# Designing a minibinder for the ribonuclease P protein component

Target, ribonuclease P protein component: MTPPETPTSGTATQGTESPAVSVCLDVMKKRSDFLAAARARKQGTKAMMVQARKRRATESVDPDVIRIGYTCSKKVGNAVARNRAKRRMREVARLVLPKVGKPGWDYVLIGRRDETAVRDFVSLQGDLKYALKKLHSDG

Starting binder: HLSEEDQIDLAMEVRMNLYDTAMAHPGLSTEEIVARVRKMYEGKLDPAELKVFEEFIPEYREMMREKAQ

All structures and binding effects here are model predictions, not experimental findings.

## Mutant 1

Problem: Is predicted binding worse or better with E13L and E49W?

Solution: Far worse. In the starting binder, Glu13 on helix 1 hydrogen-bonds to target Ser73 and forms a salt bridge with target Arg113, while Glu49 on helix 3 pairs with target Lys75. The mutant has no reliable pose, perhaps because hydrophobic side chains cannot replace these charge pairs.

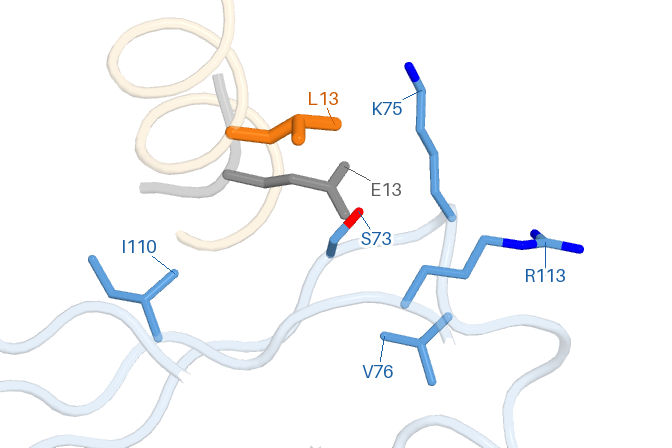
E13L near target Ser73 and Arg113, with the old side chain gray, the new one orange and target residues blue. The close-ups each come from a single predicted structure, whose polar contacts are dashed; only those that persist from model to model count as bonds in the text.

## Mutant 2

Problem: Is the interaction likely to be reinforced by R15A and K44Q?

Solution: Yes, likely greatly reinforced. Binder Arg15 packs against target Ala38, whereas Ala15 only grazes it and Leu35. Loop position 44 makes little contact either way. The pose shifts, bringing binder Met16 onto target Ala38. Removing positive charge plausibly suits this basic surface. This becomes the working design.

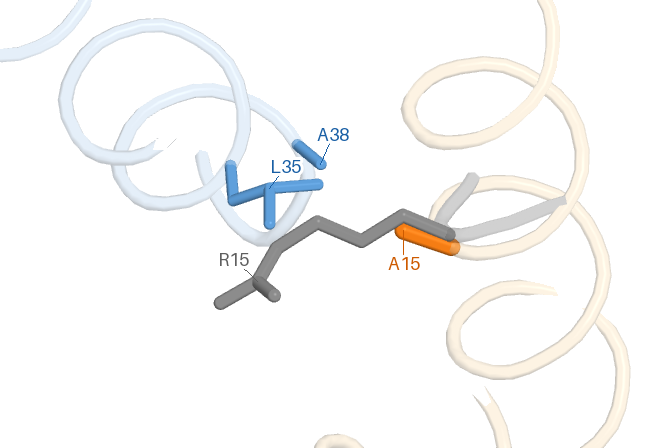
R15A near target Leu35 and Ala38, with the old binder laid onto the new pose.

## Mutant 3

Problem: Do I8L, D9L, D20V and E49H do anything to predicted binding?

Solution: Yes, they weaken it greatly, leaving no trustworthy pose. In the working design, Ile8 rests on target Arg31 and Phe34, while Asp9, Asp20 and Glu49 pair with target Lys86, Lys42 and Lys74, respectively. Losing these acids is a plausible cause.

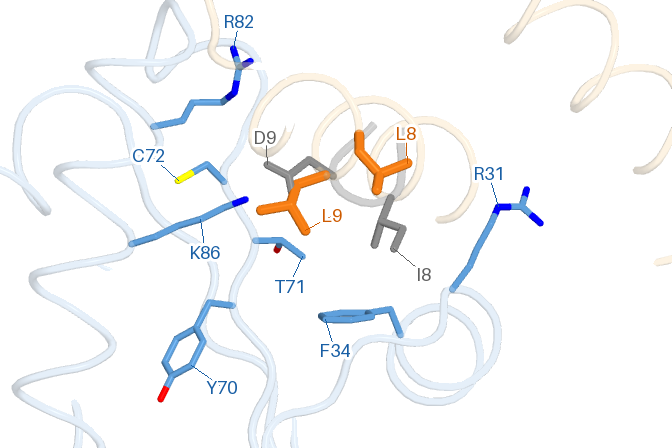
D9L and I8L, laid onto the earlier pose, near target Arg31, Phe34 and Lys86.

## Mutant 4

Problem: Is modelled binding worse or better with A11F and M12F?

Solution: Far worse. Binder Met12 lies against target Phe34, Ala37, Ala38, Thr71 and Val108. Phe12 keeps Phe34 and Thr71 and reaches Ile110, but gives up the rest as the pose shifts. Binder Phe11 only skims target Leu35. Rigid rings may fit poorly here.

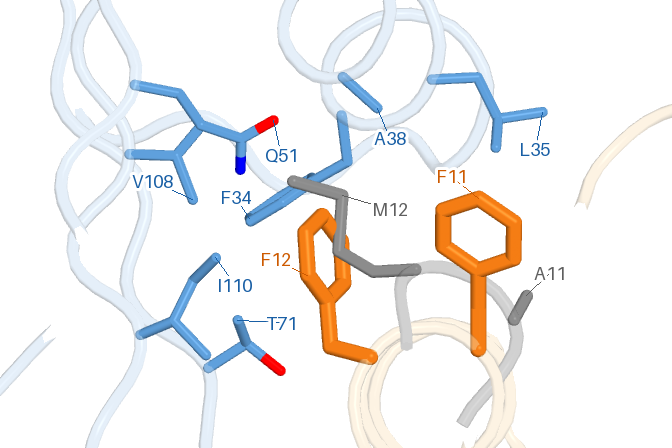
M12F and A11F near target Phe34, Leu35 and Thr71.

## Mutant 5

Problem: Are D6A and E13S likely to reinforce the interaction?

Solution: No, they likely undermine it severely, and no dependable pose emerges. The working design's Asp6 pairs with target Arg82, and its Glu13 hydrogen-bonds to the target's Lys74 backbone. Short, neutral replacements probably lack the charge and reach required.

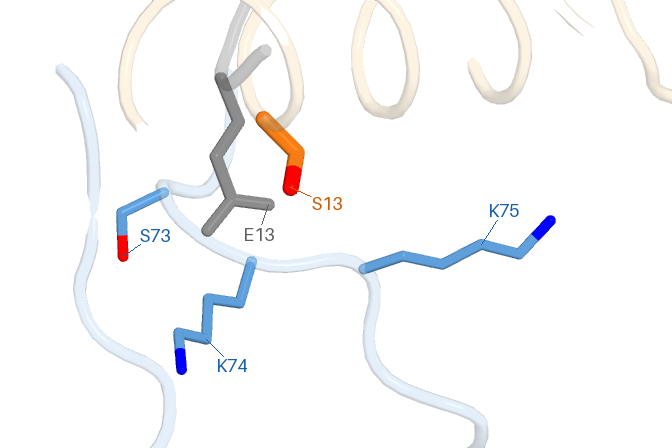
E13S near target Ser73, Lys74 and Lys75.

## Mutant 6

Problem: Do D20L and E59F affect predicted binding at all?

Solution: Yes, they weaken it sharply. Binder Asp20 and Glu59 give up salt bridges to target Lys42 and Arg31. Instead, Leu20 meets target Met49, and Phe59 covers target Leu35, Ala38 and Arg39. The new packing apparently fails to compensate.

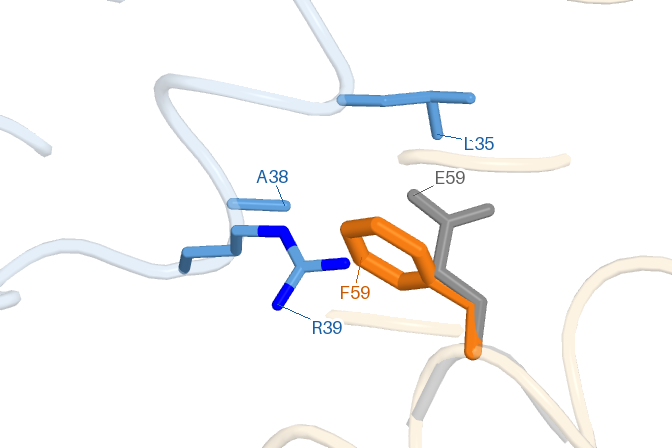
E59F near target Leu35, Ala38 and Arg39, with the old binder laid onto the new pose.

## Mutant 7

Problem: Is predicted binding worse or better with A11L, D20Y, E49D and M63Q?

Solution: Better. In a shifted pose, binder Leu11 packs on target Arg31, and the acid at 49 switches from target Lys74 to Arg31. Binder Gln63 hydrogen-bonds to the backbone of target Arg39, which methionine only brushed. Position 20 loses its salt bridge, with tyrosine making little contact. No substitution earns sole credit, and all are carried into the working design.

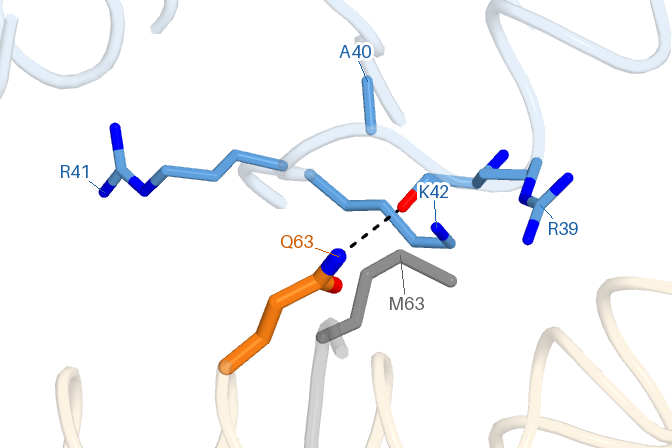
M63Q near target Arg39 and Arg41, with the old binder laid onto the new pose.

## Mutant 8

Problem: Is the interaction likely to be reinforced by E55R and K67L?

Solution: No, likely undermined. On helix 3, Glu55 pairs with target Arg39, and Lys67 hydrogen-bonds to the target's Lys42 backbone. Both links disappear, and Arg55 may be repelled by its like-charged neighbor.

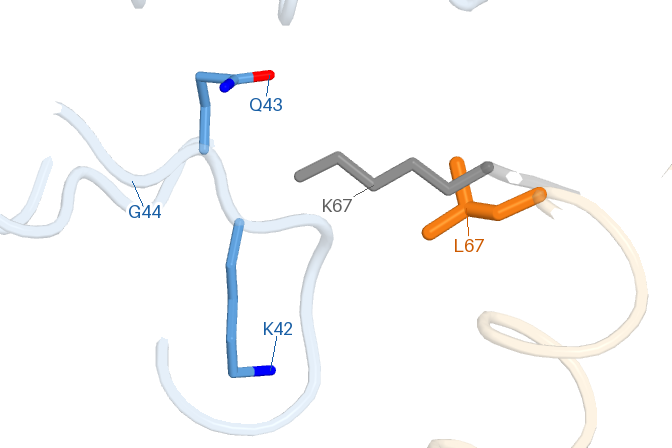
K67L near target Lys42 and Gln43.

## Mutant 9

Problem: Do M12Q, E13Y, N17D and D49E change predicted binding?

Solution: Yes, they weaken it greatly, and the pose becomes uncertain. Binder Asn17 is peripheral and position 49 stays acidic. Suspicion therefore falls on putting polar glutamine against target Phe34 and Ala38, or on replacing the glutamate beside target Ser73.

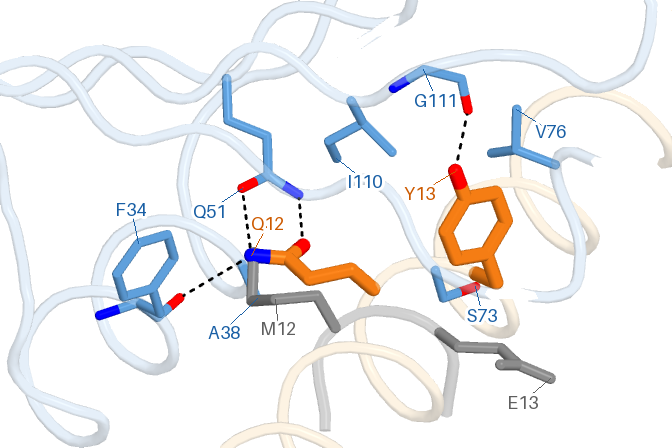
M12Q and E13Y near target Phe34, Ala38 and Ser73.

## Mutant 10

Problem: Is modelled binding worse or better with A22V and M23K?

Solution: Better. Neither helix 1 position touches the target consistently, before or after, and binder Gln63 loses its packing on target Arg41. The contacts do not explain the gain. Both substitutions join the working design.

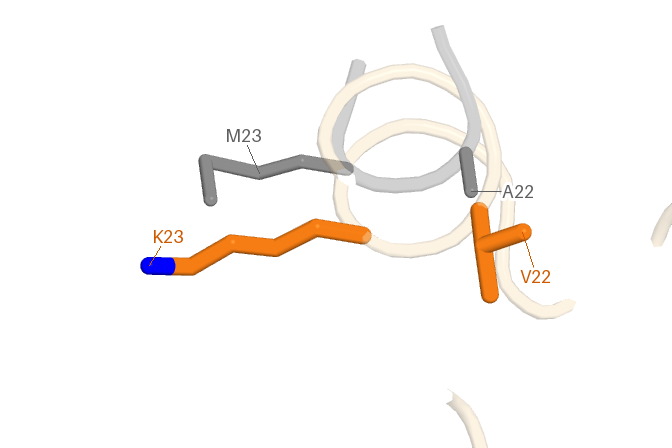
A22V and M23K, with no target residue close enough to draw.

## Mutant 11

Problem: Are D9E, E13R, M16Q and Q63R likely to reinforce the interaction?

Solution: No, they likely undermine it. Binder Asp9 binds target Lys86 and the Cys72 backbone, but the longer glutamate only packs on Ser73. Binder Arg13 loses target Ser73, and Gln16 gives up methionine's packing on target Lys42, Met49 and Ile110. Binder Arg63 adds contact with target Ala40 and Arg41, apparently too little to offset this.

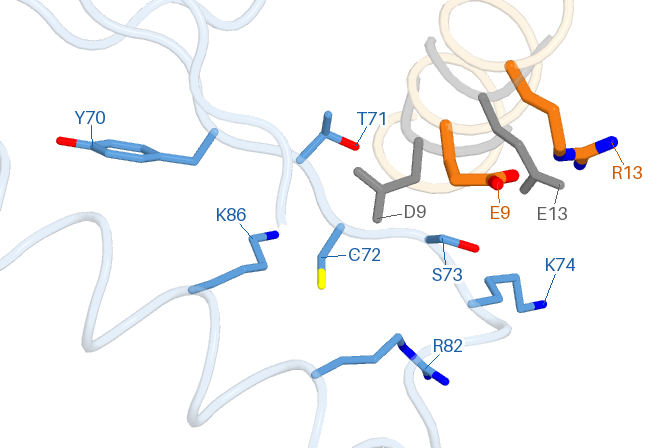
D9E and E13R near target Cys72, Ser73 and Lys86.

## Mutant 12

Problem: Do F56M and E59Y do anything to predicted binding?

Solution: Not really; they are about neutral. Binder Met56 keeps phenylalanine's contact with target Leu35 and trades Arg39 for Ala38. Binder Tyr59 packs on target Arg39, perhaps compensating for the salt bridges lost at binder positions 55 and 59. Neither substitution is kept.

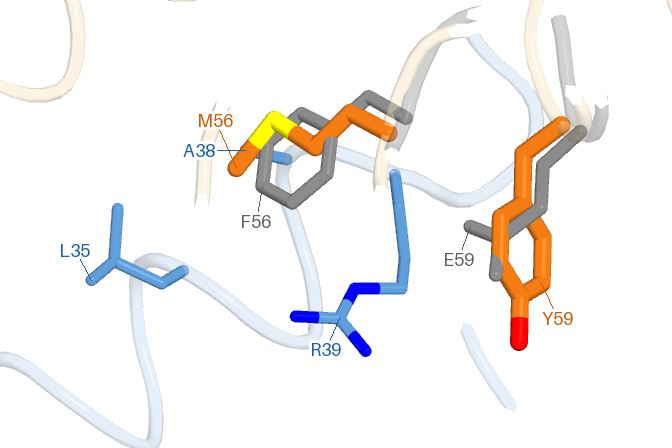
F56M and E59Y near target Leu35, Ala38 and Arg39.

## Mutant 13

Problem: Is predicted binding worse or better with E4M, E5K, Y19R and Y20L?

Solution: Worse. Binder Met4 gains packing on target Arg31, and Arg19 adds hydrogen bonds to the target backbone at Ala38 and Ala40, while Leu20 makes no lasting contact. However, E5K breaks the salt bridge to target Lys86, and the added positive charge probably suits this surface poorly.

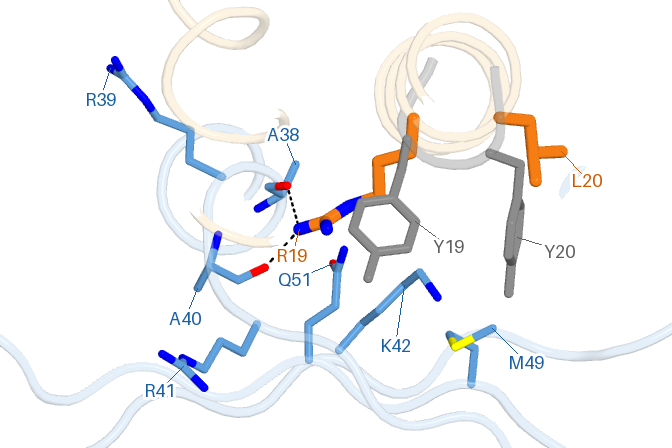
Y19R and Y20L near target Ala38, Ala40 and Lys42.

## Mutant 14

Problem: Is the interaction likely to be reinforced by D46S and F56M?

Solution: No, likely left as is. Binder loop position 46 stays off the target. Binder Met56 keeps target Arg39 but loses Leu35, which binder Leu11 picks up. Methionine again seems an adequate substitute, though the working design stands.

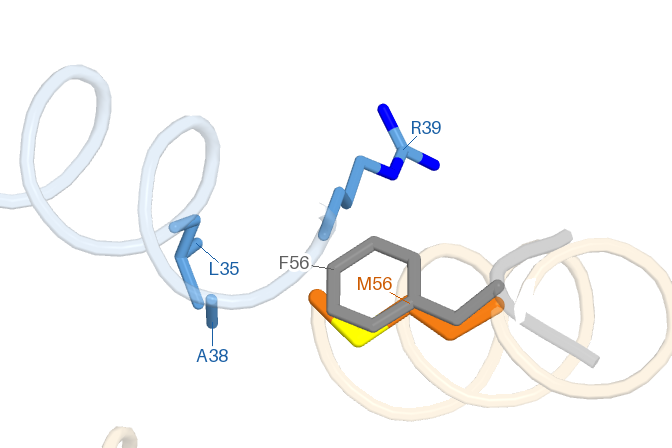
F56M near target Leu35, Ala38 and Arg39.

## Mutant 15

Problem: Do A24K and V37I affect modelled binding at all?

Solution: Not really. These positions, on binder helices 1 and 2, have no persistent target contact before or after. Neither substitution is kept.

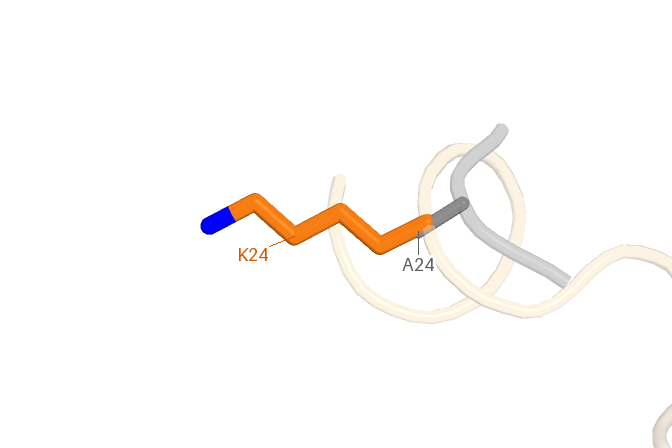
A24K, with no target residue close enough to draw.

## Mutant 16

Problem: Is predicted binding worse or better with L11A, D49E, E59D and Q63M?

Solution: Neither; it is about unchanged. The binder's swapped acids still pair with target Arg31 and Arg39. Binder Ala11 loosens contact with target Arg31, and Met63 trades a hydrogen bond for packing on target Ala40 and Arg41. Much of mutant 7 is thus reversed at little apparent cost, but the working design stands.

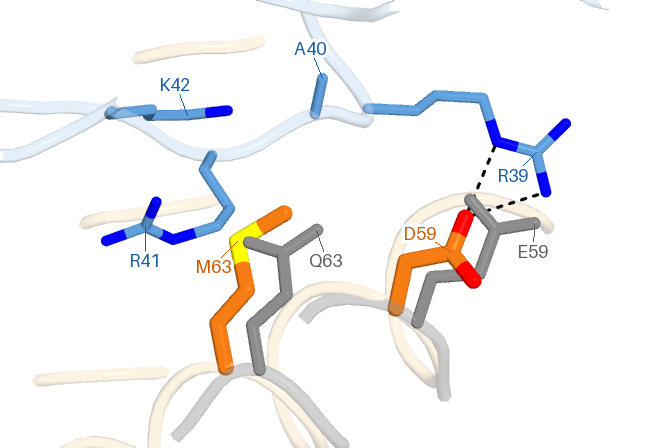
Q63M and E59D near target Arg39, Ala40 and Arg41.

## Mutant 17

Problem: Are M12Y, Q44D, F56Y and Q63Y likely to reinforce the interaction?

Solution: No, they likely undermine it. Binder Tyr12 adds hydrogen bonds to target Gln51 and the Ala38 backbone, and Tyr56 bonds to the target's Leu35 backbone. Binder Asp44 makes no stable contact, while Tyr63 and Glu55 lose their polar links to target Arg39. Burying hydroxyl groups may cost more than the new bonds return.

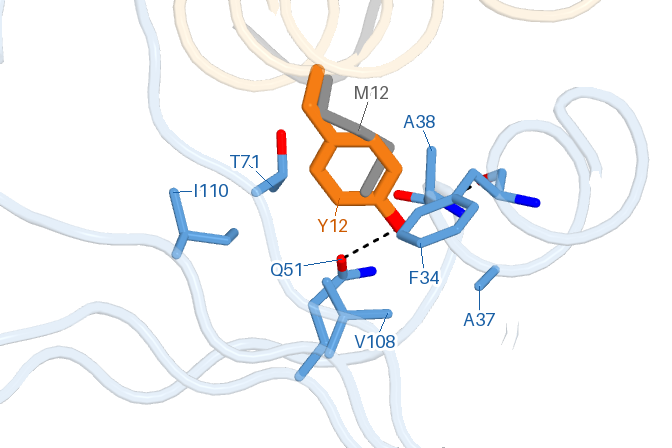
M12Y near target Phe34, Ala38 and Gln51.

## Mutant 18

Problem: Do E5M, D6E, M12H and F56Y change predicted binding?

Solution: Yes, they weaken it greatly. Binder Met5 cannot keep the salt bridge to target Lys86, and Glu6 stays clear of the target. Binder His12 hydrogen-bonds to target Gln51 and Thr71 but leaves Phe34, while Tyr56 repeats its backbone bond. Lost charge pairing and hydrophobic packing may both contribute.

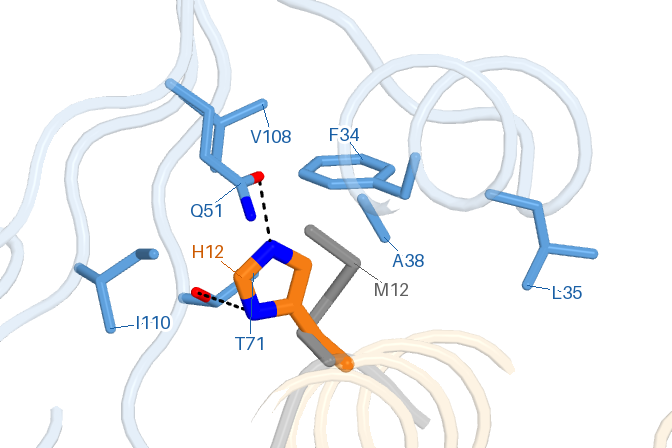
M12H near target Phe34, Gln51 and Thr71.

## Mutant 19

Problem: Is modelled binding worse or better with D49W, F53V, F56I and Y60W?

Solution: Far worse. Binder Trp49 reaches target Leu35 but forfeits the Arg31 salt bridge, while Val53 and Ile56 lose Leu35. Binder Trp60 keeps target Lys42 but loses Arg39 and tyrosine's hydrogen bond to the Ala38 backbone. Helix 3 seems to fit less closely.

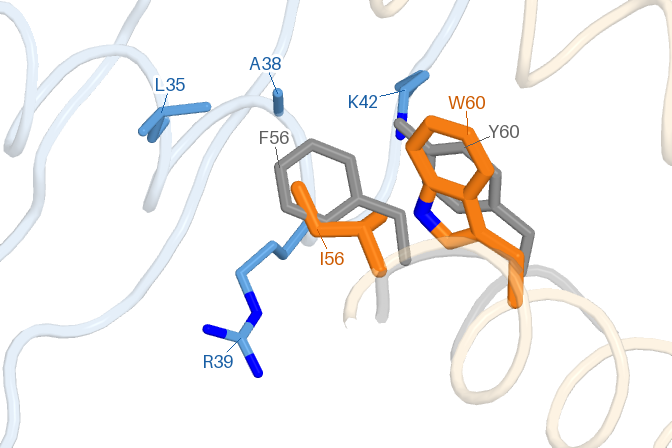
Y60W and F56I near target Leu35, Ala38, Arg39 and Lys42.

## What this target wants

The best design is mutant 10, predicted to bind far better than the start. It carries A11L, R15A, D20Y, A22V, M23K, K44Q, E49D and M63Q.

Final binder: HLSEEDQIDLLMEVAMNLYYTVKAHPGLSTEEIVARVRKMYEGQLDPADLKVFEEFIPEYREQMREKAQ

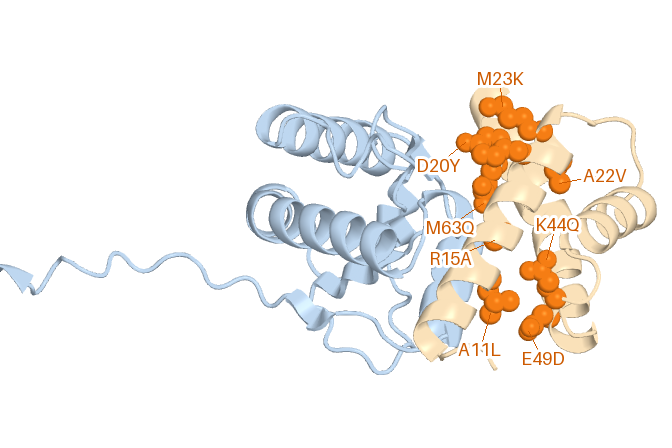
The final complex, with the target pale blue, the binder pale orange and side chains that differ from the start as orange spheres.

The predictions favor hydrophobic packing bordered by acids. Because substitutions came in groups, each position's preference is an inference.

On binder helix 1, they favor Ile8 and flexible Met12 against target Phe34, and Met16 against target Met49 and Ile110. Binder Glu5 and the short Asp9 pair with target Lys86, and Glu13 sits beside target Ser73. Every mutant replacing binder Asp9, Met12 or Glu13 fares worse.

On helix 3, they favor Phe53 and Phe56 over target Leu35, with methionine tolerated at 56, and Tyr60 bonded to the target's Ala38 backbone. Either acid serves at binder position 49, opposite target Arg31. Binder Glu55 and Glu59 pair with target Arg39, though 59 also accepts aspartate or tyrosine. Binder Glu66 pairs with target Arg41.

The predictions disfavor positive charge facing the target's arginines and lysines, stripping several interface acids at once, and rings or polar groups at binder position 12, even when they add contacts.